Nanobody variants against a DUF4242 domain-containing protein

The target is a DUF4242 domain-containing protein from Gammaproteobacteria: MPMYVIEREVPGAHELTAEQLQEASRQSNAVRNELGSADLQWMHSYISEDKIYCVYIAKDTDIIQEHSRCLDIPISRVCRVGSVTNPTTGGA

The starting nanobody, numbered sequentially along its chain, is: EVQLVESGGGVVQPGRSLRLSCAASGFSISLHGMHWVRQAPGKGLEWIGNINFFGVTEYNPSLKSLVTISRDDSTNTLYLQMNSLRAEDTAIYYCARRNGFAGKGATLRKLFDSWGKGTLVTVSS

Nothing here is measured in the laboratory; both the structures and the effects on binding are computational predictions.

1. We begin with F53Y, which adds a hydroxyl to an aromatic ring in the binder's CDR2. The starting design, our baseline, cannot be placed reliably on the target, so we cannot say what F53 touches. Predicted binding is essentially unchanged. The tyrosine version is just as hard to place, and we keep the baseline.

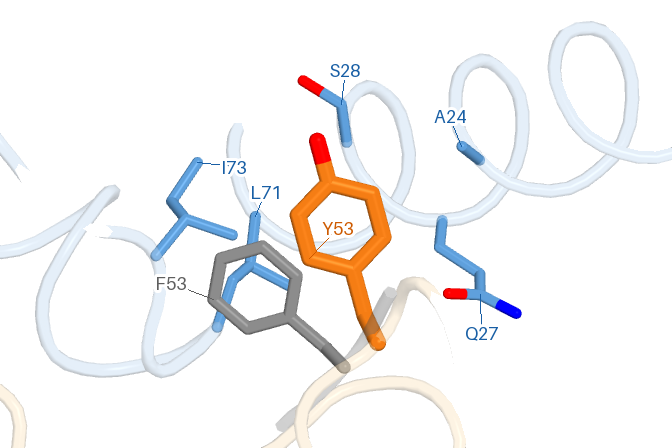
F53Y near target A24, Q27, L71 and I73, with the old binder laid onto the new pose, the old side chain gray, the new one orange and target residues blue. In every panel, a dashed line is a polar contact in that particular model; the text goes by what most predictions agree on, which may be fewer bonds.

2. Next, G103S gives a small polar side chain to a CDR3 glycine whose contacts are likewise unknown. Expected affinity stays about level. The pose remains uncertain, leaving nothing to interpret, and G103 stays.

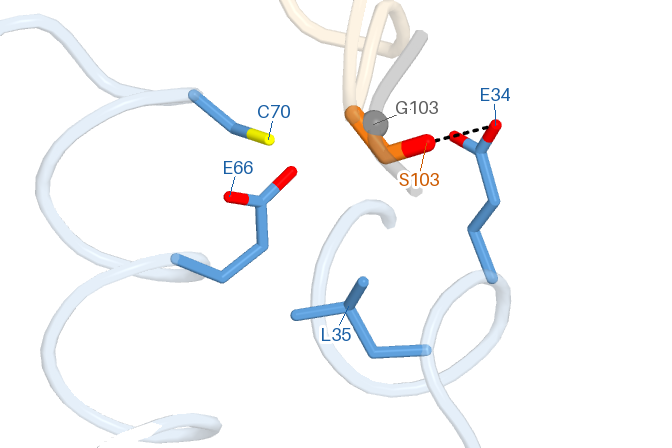
G103S, with target E34, L35, E66 and C70.

3. In CDR1, H32N replaces a histidine with no assignable partners. This candidate is neither a better nor a poorer predicted binder. The asparagine grazes target Q27, apparently too lightly to matter, and the baseline stands.

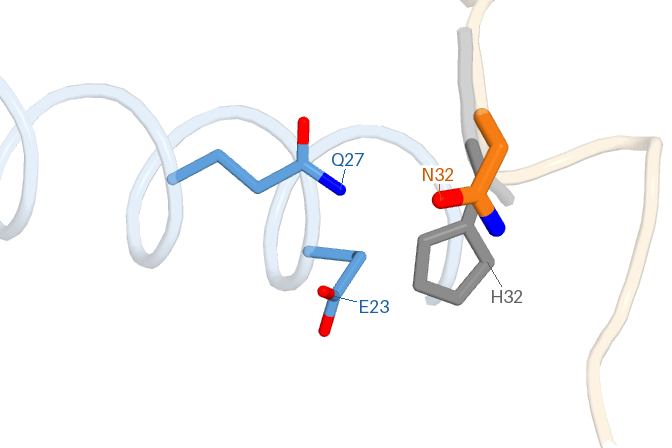
H32N beside target E23 and Q27.

4. G100P puts proline in place of another CDR3 glycine, again with no dependable starting contacts. The result is a better predicted binder and becomes the baseline. P100 only brushes target V31, C70 and L71, which hardly explains the gain. Because proline restricts the backbone, it may help by holding the loop in a suitable shape.

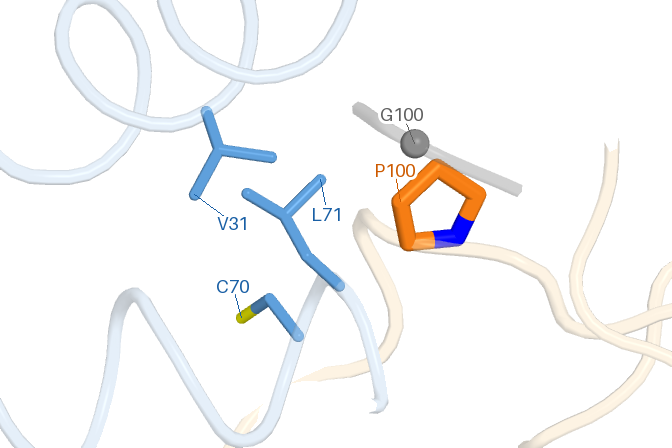
G100P near target V31, C70 and L71.

5. Now consider R98K in CDR3. The binder's R98 forms a salt bridge with target D72, rests against C70 and D72, and hydrogen-bonds to the backbone of R69, whose own positive charge lies close by. Little change in affinity is predicted. Lysine loses the C70 contact but preserves the salt bridge and hydrogen bond, suggesting that either positive side chain can serve. We retain arginine.

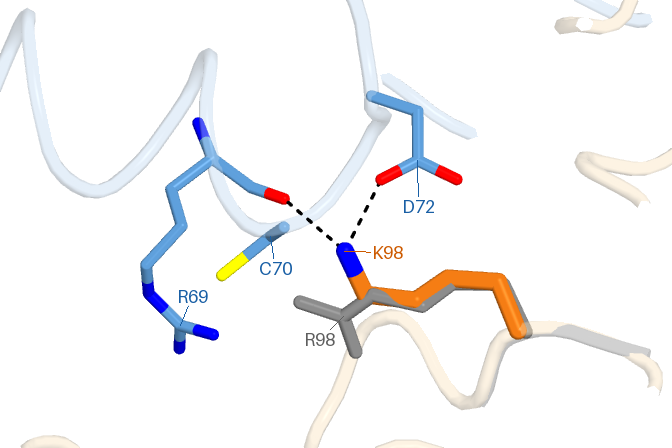
R98K, with target R69, C70 and D72.

6. R98E reverses the charge of that same arginine, the partner of target D72 and the R69 backbone. The mutation is expected to reduce affinity sharply, and we leave it behind. The binder no longer has a trustworthy pose, plausibly because attraction to D72 has turned into repulsion.

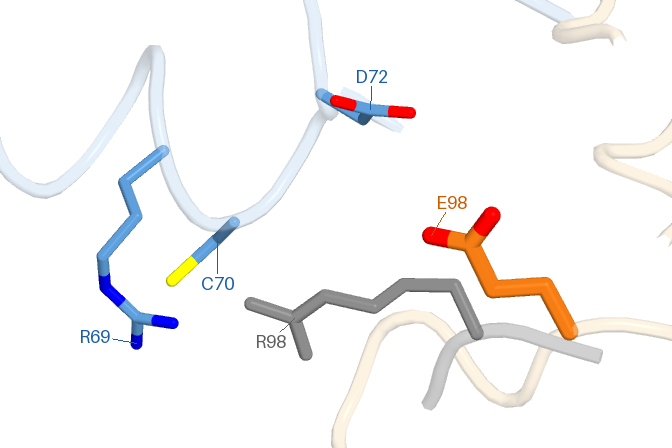
R98E, with target R69, C70 and D72.

7. We return to F53Y, now with P100 in place and the binder's F53 lying against target A24. This time the candidate is a poorer predicted binder and is dropped. Tyrosine touches target A24, Q27 and I73, so lost contacts are not the explanation. Its hydroxyl may add bulk or polarity that this spot accommodates badly.

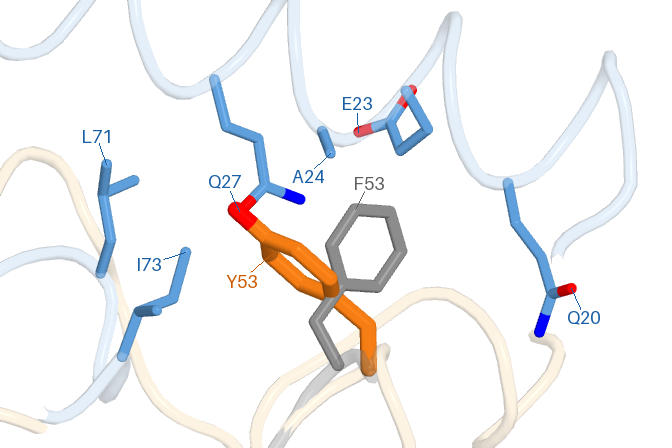
F53Y among target Q20, E23, A24, Q27, L71 and I73.

8. F101L exchanges a CDR3 ring, which contacts target A30, V31 and E34, for a branched aliphatic side chain. We get a far better predicted binder, and the baseline now carries both P100 and L101. Leucine keeps A30 and V31 but no longer reaches E34. It probably fits this small hydrophobic patch on the helix without pressing a nonpolar ring against the glutamate.

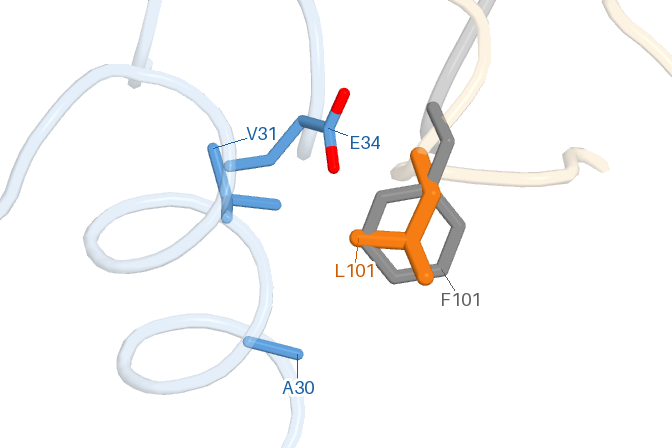
F101L beside target A30, V31 and E34.

9. F54I alters a CDR2 phenylalanine nestled among target V10, L16, A24, I52 and I73. Predicted affinity falls steeply, so F54 stays. Isoleucine misses A24 and I52, while binder F53 loses target Q27 and L71; a new backbone hydrogen bond from binder S30 to target Q20 does not compensate. The smaller side chain seems to underfill a hydrophobic pocket.

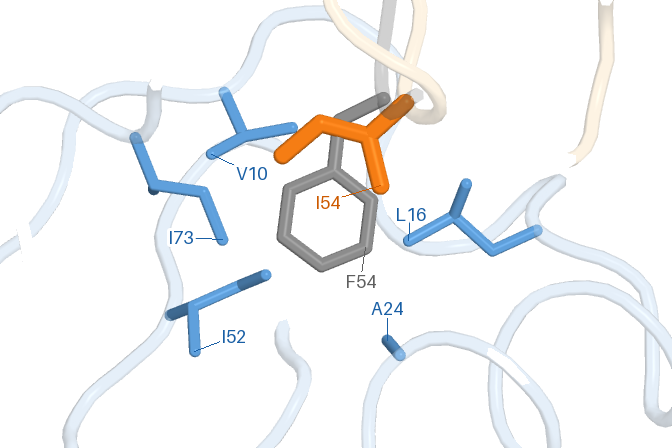
F54I among target V10, L16, A24, I52 and I73.

10. Also in CDR2, N52R replaces an asparagine that sits against target D72 and hydrogen-bonds to its backbone. This is a much poorer predicted binder, and we keep N52. Arginine touches target D72, I73 and P74 but lacks that bond. Binder G103 gains a backbone hydrogen bond to target R69, yet binder L31 loses target E19, and binder F53 loses target Q27 and L71. The long side chain may shift the neighboring loops.

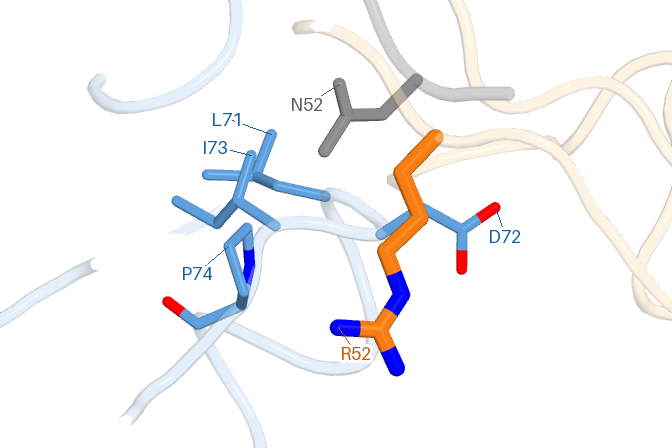
N52R near target L71, D72, I73 and P74.

11. K104R swaps one positive residue for another in CDR3, where the lysine leans on target E66. The prediction is about the same as for the baseline, which we keep. Arginine also leans on E66, so the two appear interchangeable here.

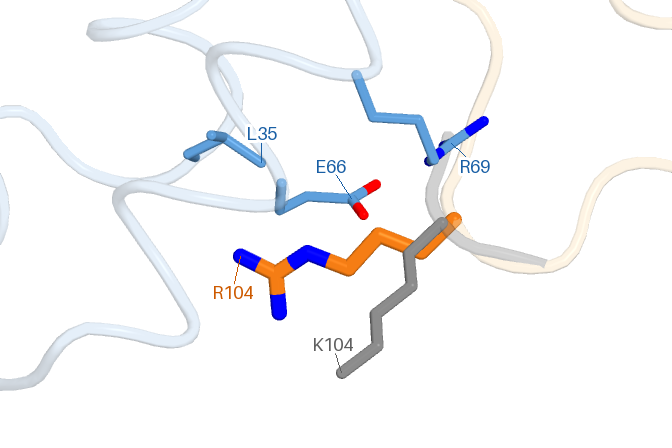
K104R, with target L35, E66 and R69.

12. F53L removes a binder ring that, in the current baseline, contacts target A24, Q27, L71 and I73. The mutation is expected to enhance affinity and joins the baseline. Leucine settles against target E23 and A24, its backbone hydrogen-bonds to Q20, and binder P100 now meets target Q27. Taken with the tyrosine result, this suggests that a smaller side chain lets the loops sit more comfortably along the helix.

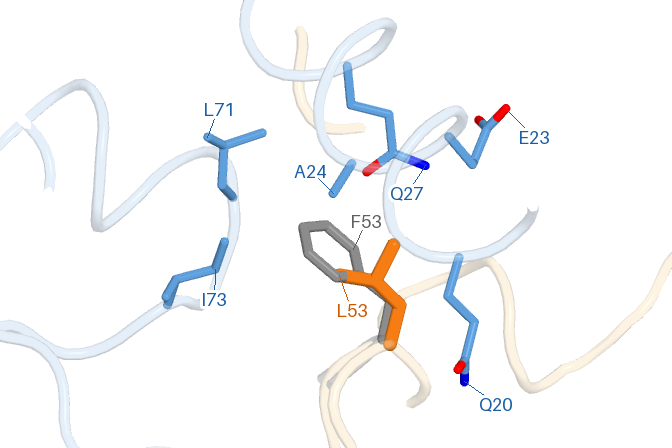
F53L among target Q20, E23, A24, Q27, L71 and I73.

13. F54W enlarges the binder ring surrounded by target V10, L16, A24, I52 and I73. It gives a poorer predicted binder and is set aside. Tryptophan reaches target L21 but gives up V10, and binder E58 loses target P74. With isoleucine also disfavored, the pocket appears to select for phenylalanine's size and shape as well as hydrophobicity.

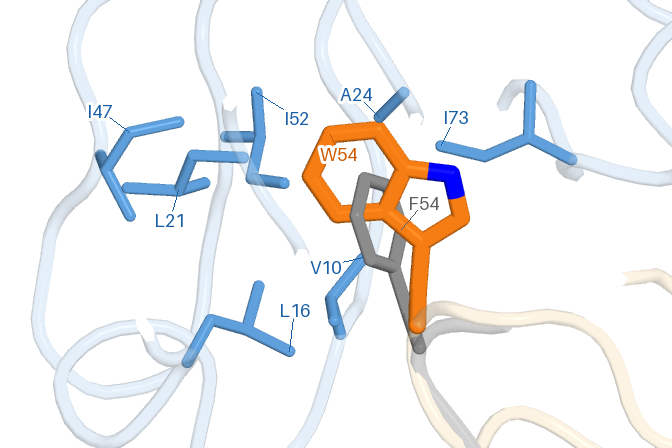
F54W among target V10, L16, L21, A24, I52 and I73.

14. R98M puts a long, neutral side chain where the binder's arginine pairs with target D72 and bonds to the R69 backbone. Expected affinity drops, and arginine remains. Methionine still lies against target C70 and D72 but makes neither polar interaction, so packing alone seems insufficient.

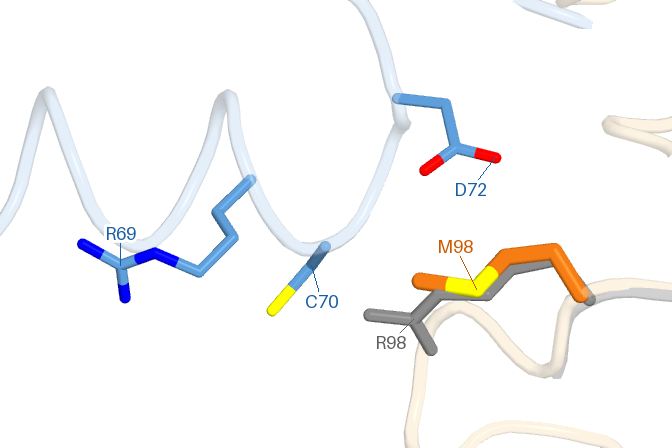
R98M, with target R69, C70 and D72.

15. A106P introduces proline at a CDR3 alanine that has no consistent contact with the target. Predicted binding hardly moves, and A106 stays. Proline finds no lasting partner either, and any stiffening of this part of the loop apparently brings no benefit.

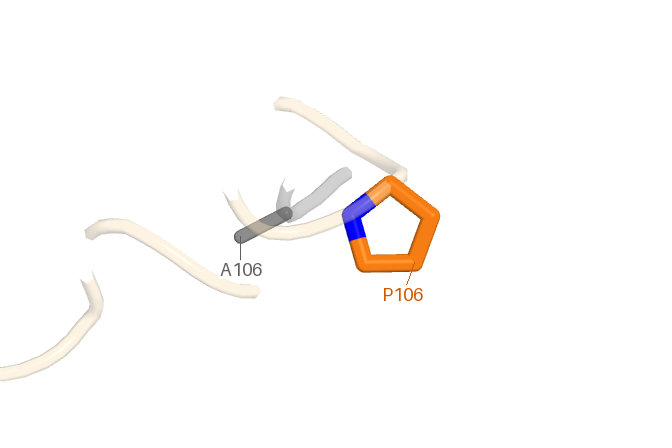
A106P, with no target residue near enough to draw.

16. In CDR1, L31A shortens a leucine that lies along target E19, Q20 and E23 while its backbone hydrogen-bonds to Q27. This is expected to reduce affinity, so we keep leucine. Alanine preserves only the backbone bond. Binder L53 gains target I73 but loses E23 and its bond to Q20, and binder P100 parts from target Q27. L31 thus seems to help position the other loops.

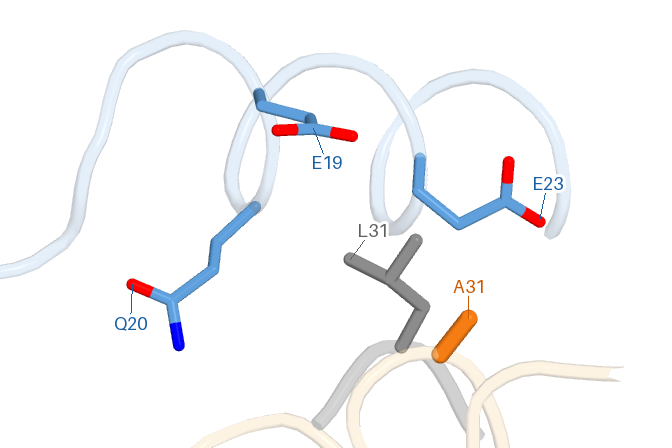
L31A beside target E19, Q20 and E23.

17. R98Y offers a polar aromatic residue in place of the arginine that engages target R69, C70 and D72. The candidate is a poorer predicted binder and is not carried forward. Tyrosine hydrogen-bonds to the R69 and C70 backbones and contacts C70 and D72, but the salt bridge is gone, and binder V56 loses target P74. Across the variants at position 98, positive charge looks like the deciding feature.

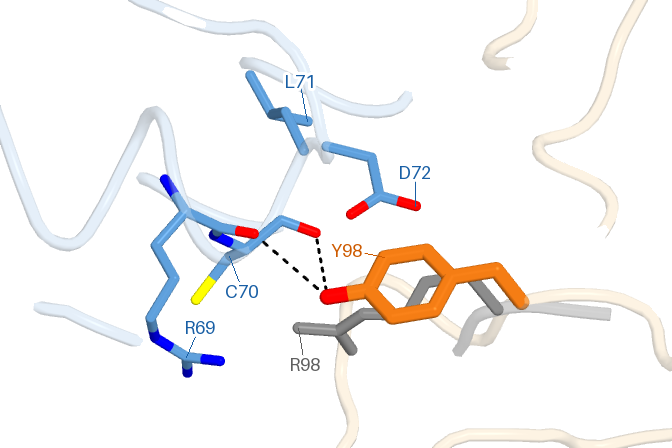
R98Y, with target R69, C70, L71 and D72.

18. We revisit K104R on the present baseline, where the lysine both touches target E66 and hydrogen-bonds to it through its own backbone. No appreciable shift in affinity is expected. Arginine reproduces both interactions, which probably explains the tie, and K104 stays.

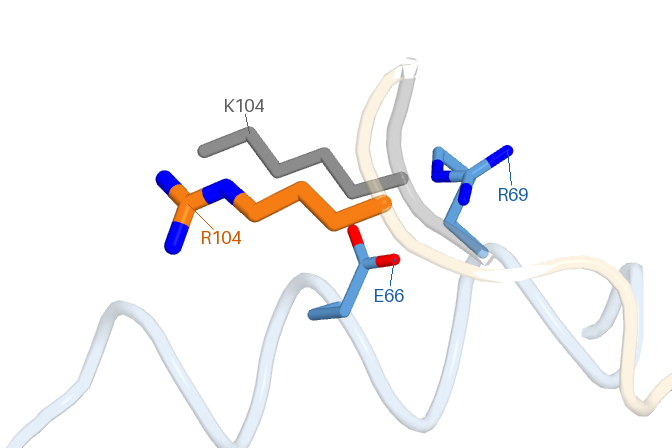
K104R beside target E66 and R69.

19. A106S adds a hydroxyl to the binder alanine that lacks a regular target partner. The result is a comparable predicted binder, leaving the baseline as it is. Serine also makes no persistent contact, consistent with a position outside the interface.

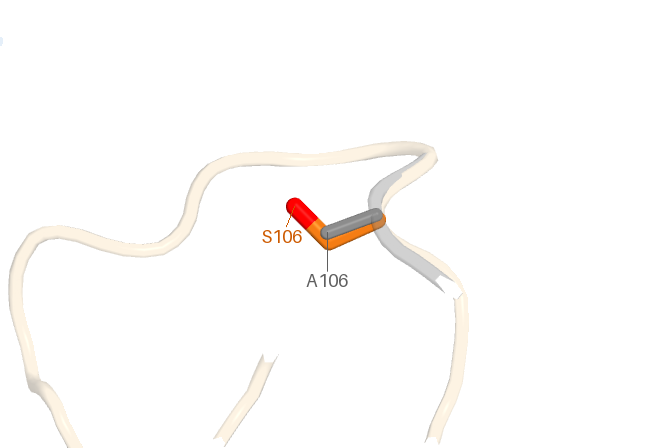
A106S, with no target residue close enough to show.

The best design overall carries G100P, F101L and F53L. It is a far better predicted binder than the start and has a confidently modelled interface. Its sequence is: EVQLVESGGGVVQPGRSLRLSCAASGFSISLHGMHWVRQAPGKGLEWIGNINLFGVTEYNPSLKSLVTISRDDSTNTLYLQMNSLRAEDTAIYYCARRNPLAGKGATLRKLFDSWGKGTLVTVSS

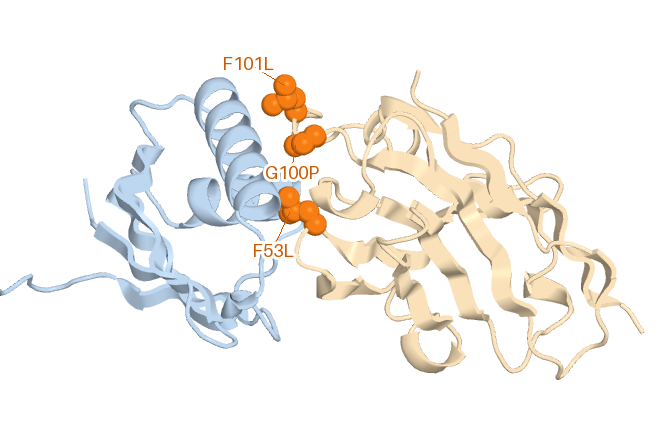
The whole final complex, with the target pale blue, the binder pale orange and the side chains that differ from the start as orange spheres.

So what does this target want from a binder? The predictions favor phenylalanine at binder position 54, filling the hydrophobic pocket of target V10, L16, A24, I52 and I73. Around target D72 they favor a positive side chain at 98, either arginine or lysine, and a compact hydrogen-bonding asparagine at 52. In the model, binder H35 also bonds to D72, and binder V56 and E58 cover target P74, though no mutation tests these three.

Along the target's helical surface from E19 to V31, the predictions favor leucines at binder positions 31, 53 and 101, with proline over glycine at 100. There is more freedom at 104, where lysine and arginine meet target E66 equally well, and at 106, which tolerates alanine, proline or serine.

The predictions argue against neutralizing or reversing the charge at 98, putting arginine at 52, shrinking or enlarging F54, trimming L31, and using aromatic rings at 53 or 101. They favor matching each side chain to its site, even when a larger one would touch more of the target.